Substitutions in a nanobody modelled against a bacterial coil-containing protein

The target was a bacterial coil-containing protein: MVIHTAPNTKYAKGVRWLAELYEKKQIGNLTAQTLNKLVDMETSRVRMQLEEIERVLADYERQYGMSSVEFFEKYDSGQTDDRMDFVEWASLTKMAEHLRQNLEAVSIEEKL

The starting nanobody, numbered sequentially like the target, was: QVQLQESGGGLVQAGGSLTLSCAVSGLISSINAVGWFRQAPGKEREFVAAITSGGGSTYYTDSVKGRFTISRDNAKNTVFLQMNSLKPEDTAVYYCAAKLYGGGGSVYSPSSYKYWGQGTQVTVSS

Structure prediction before any mutation:
């Protein structure tokens, strides 16, 4: 289970403004360094979450002799039973994909 | 943009031990896991073991559990496979491979690993 801090709309516009300043190179050096650190911290958090989920997926894959991608295709098309572990397996498969997409969006500068 | 180089293969008698090394270079921060796979003559490449970059979780195929240990040395960017109690059935070319965080797929599947080494031969004589 992942617990997220509820968004504080008071700061949402400010965060977008800082991103715009960063892109336009109109941001102070200390502020830019702080933003870099925050991006690194959040990236590391997501990577660790993904590794934890992938470990659970690997246990299911070994137990049932099927990849999570293959399982999800069958699950999503209604070709599986309504088991509680299948519900968890499908949910975690989707969450892992969501986290991978987030990491792709954040790590663009590392891929040359 | 990730390079892997295996070493440590050779000929050993049944019951013996070998340590394989996989030197990793390039975009190391992008690596989710390093895995070892093996391919015997006439057979498909099969998963042996893997270790994750962040938490260091380890995975093993059933036939090597208790005999093989995967580990890493982050200072040297090197992943090791300690192979003990070797059997003639362990004879194969051993490959190390890197799975990236942004990729998908099973830790057990060769198709999940984007970068591969050239392989090192392990031969276990009876």
């Amino acid at each position: 289970m992942v617990i997220h801090t509820a968004p504080n709309t008071k700061y949402a516009k400010g965060v977008r403004w800082l991103a715009e300043l960063y892109e336009k190179k109109q941001i102070g050096n200390l502020t830019a360094q702080t933003l870099n650190k925050l991006v690194d911290m959040e990236t590391s958090r997501v990577r660790m979450q993904l590794e934890e989920i992938e470990r659970v997926l690997a246990d299911y894959e070994r137990q049932y002799g099927m990849s999570s991608v293959e399982f999800f295709e069958k699950y999503d098309s209604g070709q599986t039973d309504d088991r509680m572990d299948f519900v968890e397996w499908a949910s975690l498969t989707k969450m892992a994909e969501h986290l991978r997409q987030n990491l792709e969006a954040v790590s663009i500068e590392e891929k040359l | 943009q990730v390079q892997l180089q295996e070493s440590g293969g050779g000929l050993v008698q049944a019951g013996g031990s070998l340590t394989l090394s996989c030197a990793v270079s390039g975009l190391i921060s992008s690596i989710n896991a390093v895995g070892w796979f093996r391919q015997a003559p006439g057979k498909e490449r099969e998963f042996v073991a893997a270790i994750t970059s962040g938490g260091g979780s380890t995975y093993y195929t059933d036939s090597v559990k208790g005999r093989f240990t995967i580990s890493r040395d982050n200072a040297k960017n090197t992943v090791f496979l300690q192979m003990n109690s070797l059997k003639p059935e362990d004879t194969a070319v051993y490959y190390c491979a890197a799975k990236l965080y942004g990729g998908g797929g099973s830790v057990y599947s060769p198709s999940s690993y984007k970068y591969w080494g050239q392989g090192t031969q392990v031969t276990v004589s009876s």

All structures and outcomes described here were computed predictions, and none was measured in an experiment.

The first variant of the starting template combined Leu27Lys in CDR1, Gly55Val in CDR2, and Gly102Tyr and Gly103Arg in CDR3. Leu27 had grazed target Glu110, and Gly102 target Arg100 and Glu104. The backbones of Gly55 and Gly103 had hydrogen-bonded to target Glu51 and Arg100, respectively. The set was predicted to be strongly deleterious. No reliable binding arrangement emerged, perhaps because two adjacent bulky residues crowded CDR3.

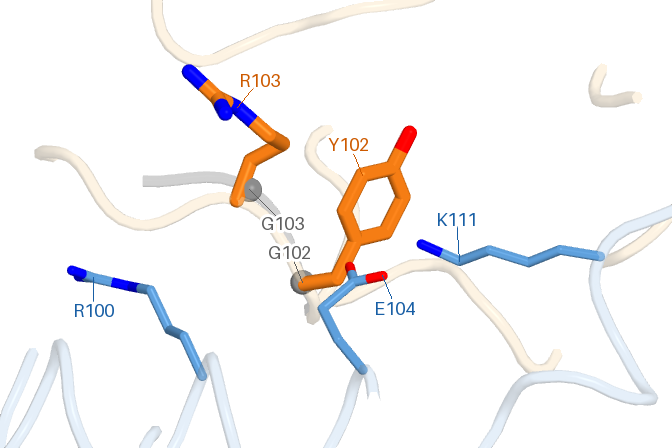
Gly102Tyr and Gly103Arg are overlaid on the template's pose near target Arg100, Glu104 and Lys111, with old side chains gray, new ones orange and target residues blue. Only one of the repeated predictions is pictured each time, with dashes for its possible hydrogen bonds; the text counts only contacts that most of the models share.

Next came Gly54Lys, Gly103Ala and Gly104Thr. Gly54 and Gly103 had made backbone hydrogen bonds to target Glu51 and Arg100, respectively, while Gly104 had only brushed Arg100. Predicted to be beneficial, this variant became the template. Both bonds survived, Lys54 packed against target Arg47, Met48 and Glu51, and Thr104 hydrogen-bonded to target Glu97. Lysine's long hydrocarbon stem and threonine's hydroxyl may both have helped by reaching surfaces that glycine could not.

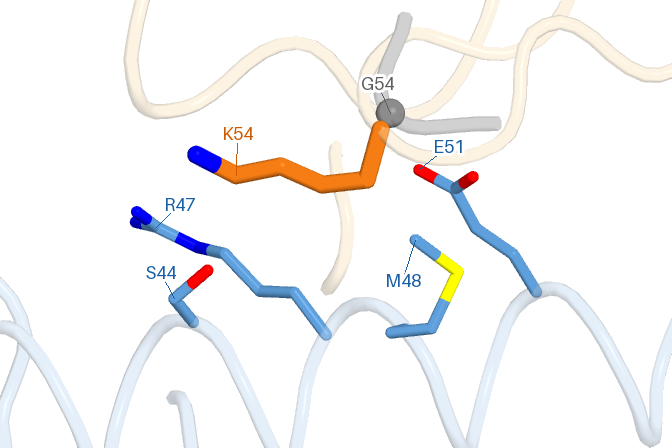
Gly54Lys is shown with target Ser44, Arg47, Met48 and Glu51.

Lys54Gly was then paired with Ala103Ser. Lys54 had lain across target Arg47, Met48 and Glu51, and the Ala103 backbone had bonded to target Arg100. The pair was predicted to be deleterious and was dropped. Both positions kept their backbone bonds, but the lysine's packing vanished, as did binder Thr52's packing against Glu51 and binder Thr58's backbone bond to target Arg55. This suggested a looser CDR2, although Ala103Ser may also have contributed.

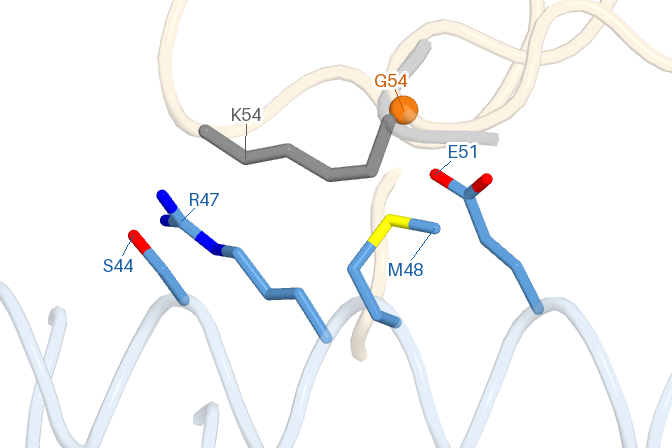
Lys54Gly is shown with target Ser44, Arg47, Met48 and Glu51.

Ser53Lys, Thr58Val and Val107Ala followed. The backbones of Ser53 and Thr58 had bonded to target Glu51 and Arg55, respectively, and Val107 had lightly touched target Ala58. The predicted effect was strongly deleterious, and the nanobody could not be placed with confidence. The original side chains may have supported the loop shapes that presented those backbone groups.

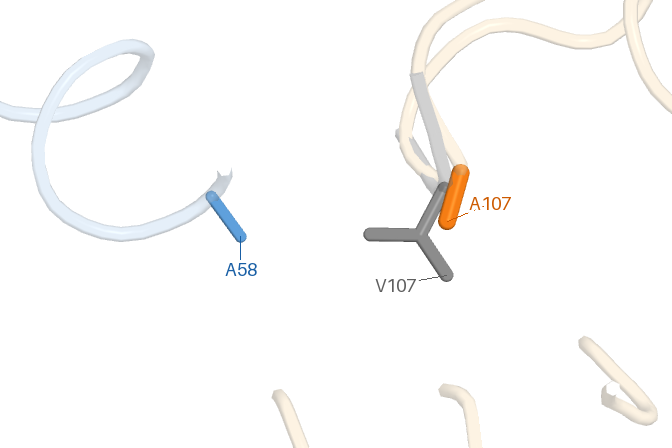
Val107Ala is overlaid on the template's pose beside target Ala58.

Within CDR2, Thr52Ser and Gly55Leu changed two partners of target Glu51. Thr52 had packed against it and hydrogen-bonded to it, while Gly55 had bonded through its backbone. This combination was predicted to be beneficial and was carried forward. Ser52 preserved threonine's contacts, and Leu55 kept the backbone bond while resting against target Met48, Glu51 and Glu52. The pair plausibly gained by covering methionine and the glutamates' nonpolar stems without sacrificing hydrogen bonds.

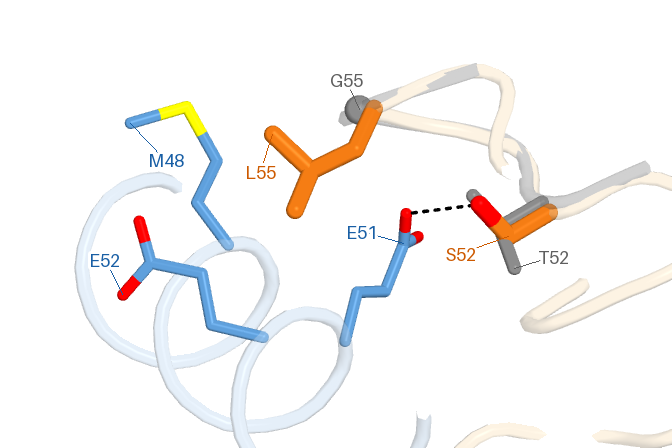
Gly55Leu and Thr52Ser are shown with target Met48, Glu51 and Glu52.

The new template received Ser57Asn, Gly102Ala and Ser112Gly. Ser57 had skimmed target Arg55, Gly102 had skimmed target Arg100 and Glu104, and Ser112 had lacked a steady partner. Together they were predicted to be strongly deleterious. The nanobody docked differently, with Ala102 against target Leu50 and Glu51 and no lasting contact from Asn57 or Gly112. Altered CDR3 flexibility might have caused the shift.

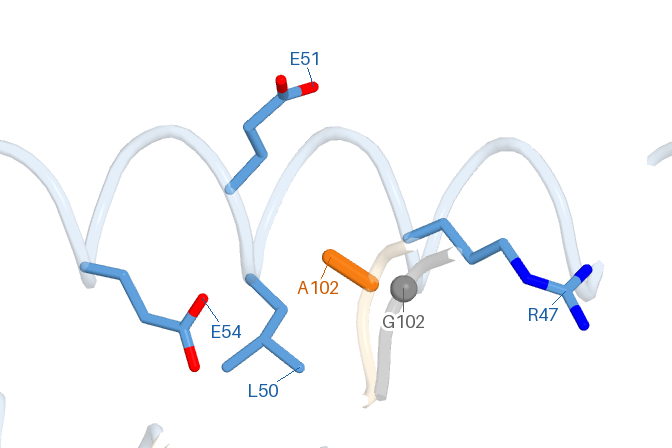
Gly102Ala appears near target Arg47, Leu50, Glu51 and Glu54, with the template overlaid on the variant's pose.

Ser30Tyr and Tyr108Glu replaced a CDR1 serine that had just reached target Arg47 and a CDR3 tyrosine that had rested on target Ala58. The prediction was strongly deleterious, with no dependable complex. Glutamate was probably a poor substitute for an aromatic ring over alanine's methyl group, though the added bulk in CDR1 could also have interfered.

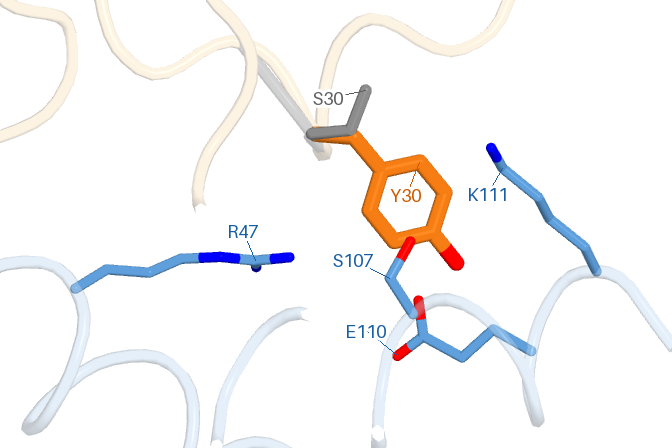
Ser30Tyr is overlaid on the template's pose near target Arg47, Ser107, Glu110 and Lys111.

Another variant carried Ser52Arg, Thr104Gln, Ser106Asn and Tyr108Asn. The first three positions had hydrogen-bonded to target Glu51, Glu97 and Glu61, respectively, and Tyr108 had covered target Ala58. It was predicted to be strongly deleterious, and its docking was uncertain. All the replacements could donate hydrogen bonds, but their reach may not have suited sites previously occupied by short hydroxyl side chains and a ring.

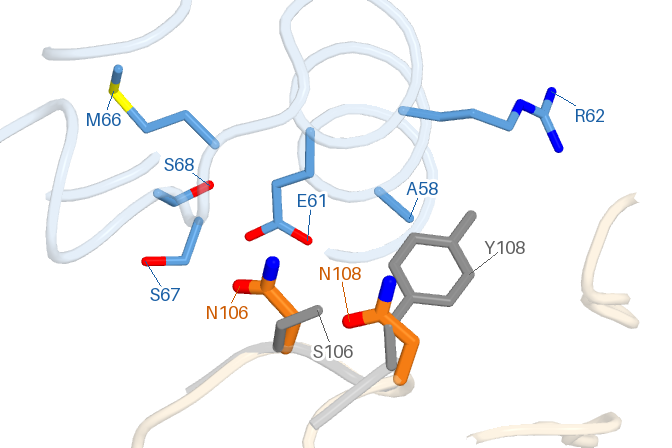
Ser106Asn and Tyr108Asn are overlaid on the template's pose near target Ala58, Glu61 and Arg62.

Ser29Asp, Lys54Trp, Tyr101Val and Tyr108Gln spanned all three loops. The Ser29 backbone had bonded to target Arg47, Lys54 had covered target Arg47, Met48 and Glu51, and Tyr108 had met target Ala58. Tyr101 had packed against target Arg47, Glu51 and Leu103 while hydrogen-bonding to Glu51. These substitutions were predicted to be strongly deleterious. No convincing pose remained, possibly reflecting the loss of two aromatic contacts or a poor fit for tryptophan.

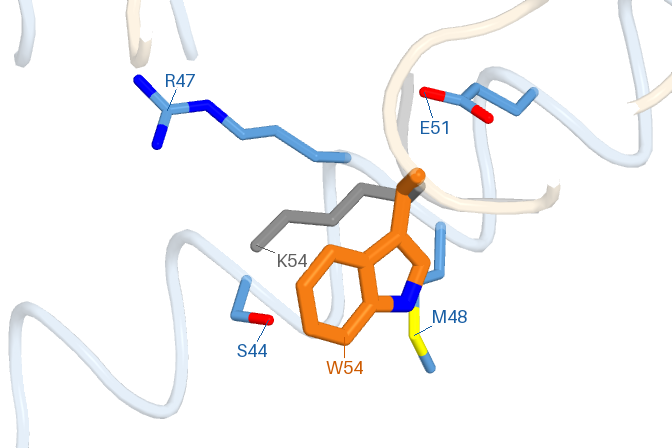
Lys54Trp is overlaid on the template's pose near target Ser44, Arg47, Met48 and Glu51.

Lys54Ile, Tyr59Trp and Tyr101Glu came next. Lys54 and Tyr101 had shared target Arg47 and Glu51, while Tyr59 had leaned on target Arg55 and Ala58. Predicted to be strongly deleterious, the variant had no trustworthy placement. Glu101 would have brought negative charge close to target Glu51, a plausible penalty that could not be separated from the two changes in shape.

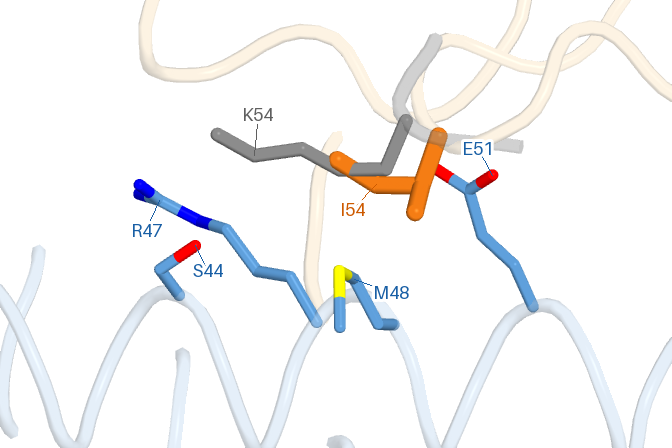
Lys54Ile is overlaid on the template's pose near target Ser44, Arg47, Met48 and Glu51.

Asn32Arg was tried with Lys54Tyr and Leu55Arg. Asn32 in CDR1 had hydrogen-bonded to target Glu54, and both CDR2 residues had packed around target Met48 and Glu51. The outcome was predicted to be strongly deleterious, with the binding geometry unresolved. Although arginine complements glutamate in charge, these large groups may have been difficult to fit against the helix.

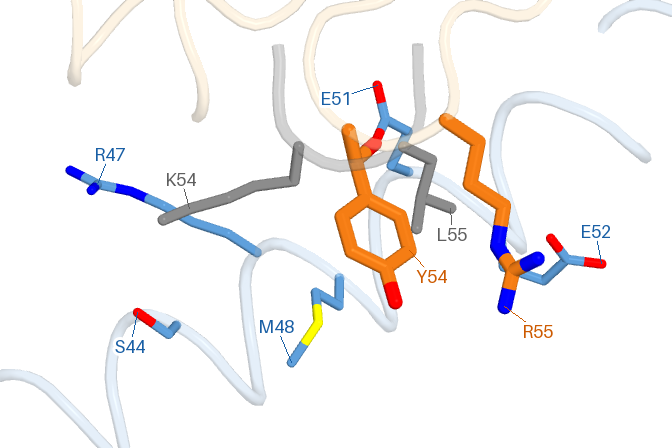
Lys54Tyr and Leu55Arg are shown with target Ser44, Arg47, Met48, Glu51 and Glu52.

The following variant introduced Thr58Tyr, Gly102Asp and Ser106His. Thr58 had made a backbone bond to target Arg55, Gly102 had grazed target Arg100 and Glu104, and Ser106 had bonded to target Glu61. This too was predicted to be strongly deleterious, yielding no reliable complex. Aspartate might have been repelled by Glu104, or either new ring might have displaced a hydrogen bond.

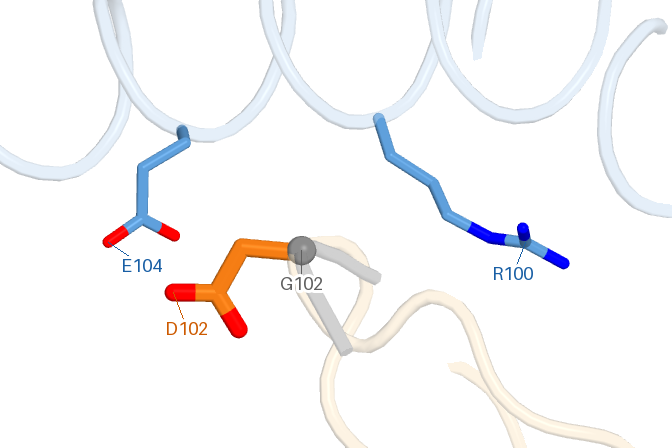
Gly102Asp is overlaid on the template's pose beside target Arg100 and Glu104.

Gly102Ala and Ser112Gly then recurred without Ser57Asn. Gly102 had lightly touched target Arg100 and Glu104, whereas Ser112 had made no persistent contact. The pair was predicted to be strongly deleterious. Again the pose changed, bringing Ala102 against target Leu50 and Glu51, while Gly112 found no partner. The earlier shift therefore had not required Ser57Asn.

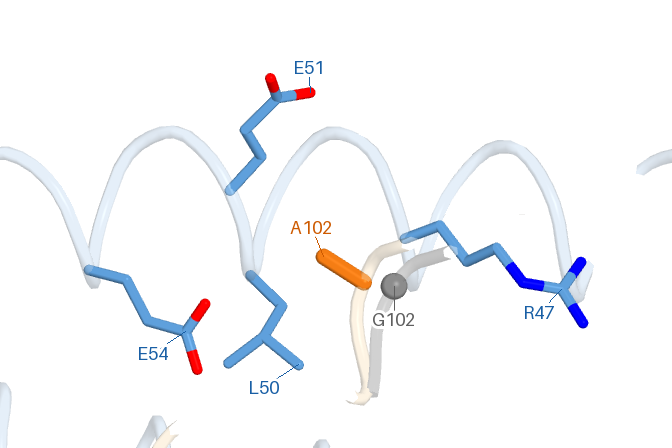
Gly102Ala appears near target Arg47, Leu50, Glu51 and Glu54, with the template overlaid on the variant's pose.

Ser29Trp and Tyr59Glu altered a serine whose backbone had bonded to target Arg47 and a tyrosine that had covered target Arg55 and Ala58. A strongly deleterious effect was predicted, and no clear docking was found. Any attraction between glutamate and Arg55 apparently could not offset losing the tyrosine ring, accommodating tryptophan, or both.

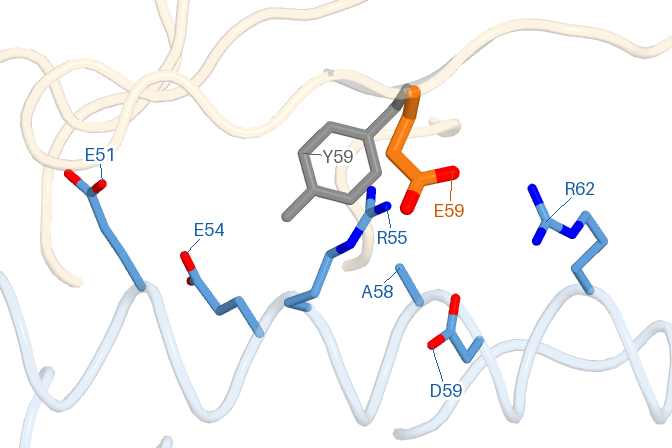
Tyr59Glu is overlaid on the template's pose near target Glu54, Arg55, Ala58 and Asp59.

Gly26His and Ala33Ser in CDR1 were combined with Ser57Asn and Gly102Ala. Neither CDR1 residue had held a steady target contact, while Ser57 had brushed target Arg55 and Gly102 target Arg100 and Glu104. The variant was predicted to be beneficial and became the template. Asn57 hydrogen-bonded to the backbone of target Glu51 and packed against Arg55. His26 grazed target Lys111, Ser33 had no steady partner, and Ala102 kept glycine's light contacts. Elsewhere, binder Tyr101 gained packing against target Leu50, and binder Thr104 lost its bond to target Glu97.

Asparagine's longer reach may have helped, but no substitution was isolated. Because Ala102 was tolerated here, the earlier pose changes pointed toward Ser112Gly, alone or together with Gly102Ala, although target contacts did not explain why.

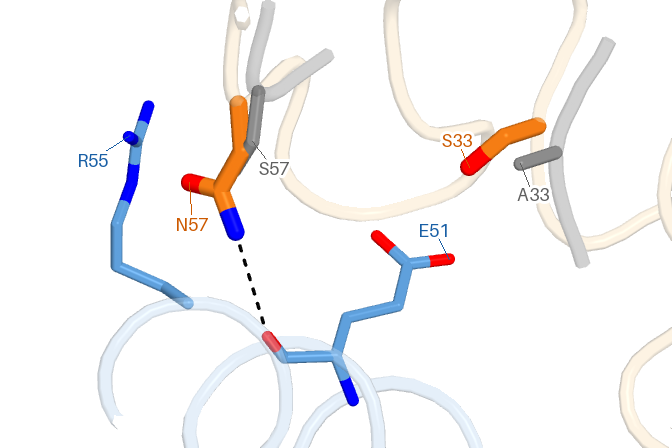
Ser57Asn and Ala33Ser are shown with target Glu51 and Arg55.

Asn32His, Lys99Tyr, Ala102Glu and Ser106His were applied to that template. Target Glu54 had accepted a hydrogen bond from Asn32 and formed a salt bridge with Lys99 in CDR3. Ala102 had skimmed target Arg100 and Glu104, and Ser106 had bonded to target Glu61. The combination was predicted to be strongly deleterious and gave no credible pose. Replacing both partners of Glu54, including the positive charge, was one likely cost.

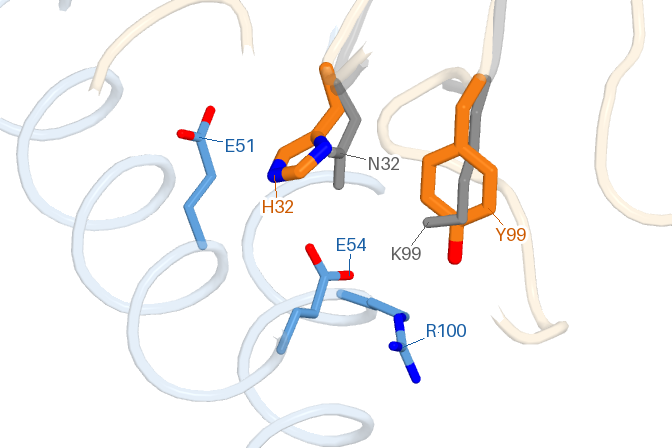
Asn32His and Lys99Tyr are overlaid on the template's pose near target Glu51, Glu54 and Arg100.

Asn57Tyr, Ser106Ile and Tyr108Glu were also tried. Asn57 had engaged target Glu51 and Arg55, Ser106 had bonded to target Glu61, and Tyr108 had lain against target Ala58 and Arg62. They were predicted to be strongly deleterious, leaving the nanobody's position uncertain. Isoleucine's lack of a hydroxyl, an added negative charge near Glu61 and crowding in CDR2 could each have contributed.

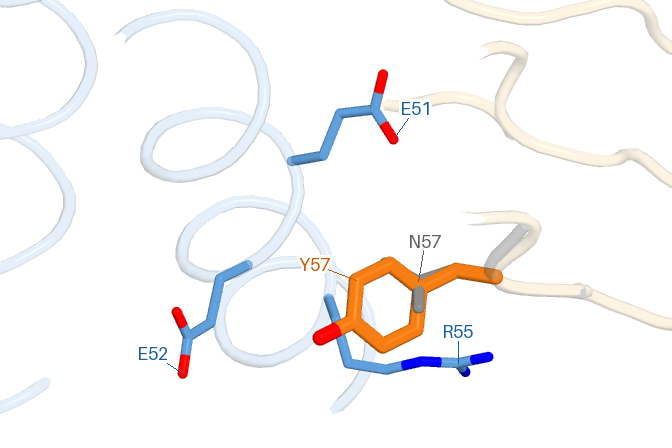
Asn57Tyr is overlaid on the template's pose near target Glu51, Glu52 and Arg55.

The best design overall carried Gly26His, Ala33Ser, Thr52Ser, Gly54Lys, Gly55Leu, Ser57Asn, Gly102Ala, Gly103Ala and Gly104Thr. Relative to the start, these were together predicted to be strongly beneficial, and the interface was modelled with confidence.

Its sequence was: QVQLQESGGGLVQAGGSLTLSCAVSHLISSINSVGWFRQAPGKEREFVAAISSKLGNTYYTDSVKGRFTISRDNAKNTVFLQMNSLKPEDTAVYYCAAKLYAATGSVYSPSSYKYWGQGTQVTVSS

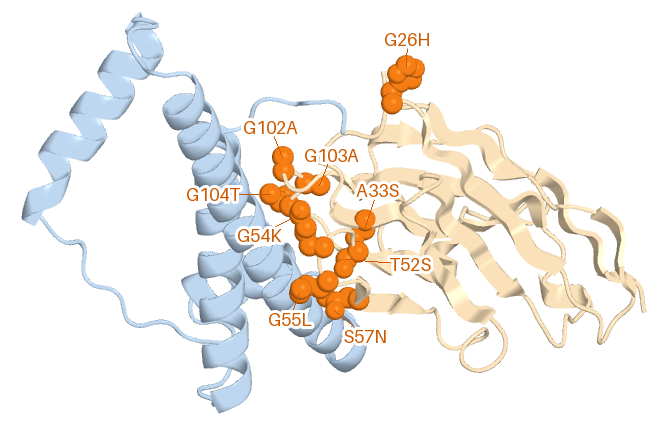
The final complex shows the target in pale blue and the binder in pale orange, with side chains that differ from the start as orange spheres.

The predictions favored a binder centered on target Glu51, which received hydrogen bonds from binder Ser52, Tyr101, Asn57 and the backbone of residues 53 to 55. Around it, they favored side chains with aliphatic surface, with binder Lys54 and Leu55 covering target Met48 and the lysine also bonding to target Ser44. Binder tyrosines supplied broad packing: Tyr101 against target Arg47, Leu50 and Leu103, Tyr59 against target Arg55 and Ala58, and Tyr108 against target Ala58 and Arg62.

The preferred polar partners were binder Asn32 and Lys99 for target Glu54, and the small binder Ser106 for target Glu61. Binder positions 102 and 103 stayed small beside target Arg100, while the backbones of binder Leu27 and Ser29 held the target's tail at Leu112 and Glu110. The predictions disfavored variants that replaced the three tyrosines, put bulky groups at the small hydrogen-bonding positions, placed large or acidic residues at binder position 102, or included Ser112Gly. Since every variant carried several substitutions, these preferences were firmer for the combinations than for any single residue.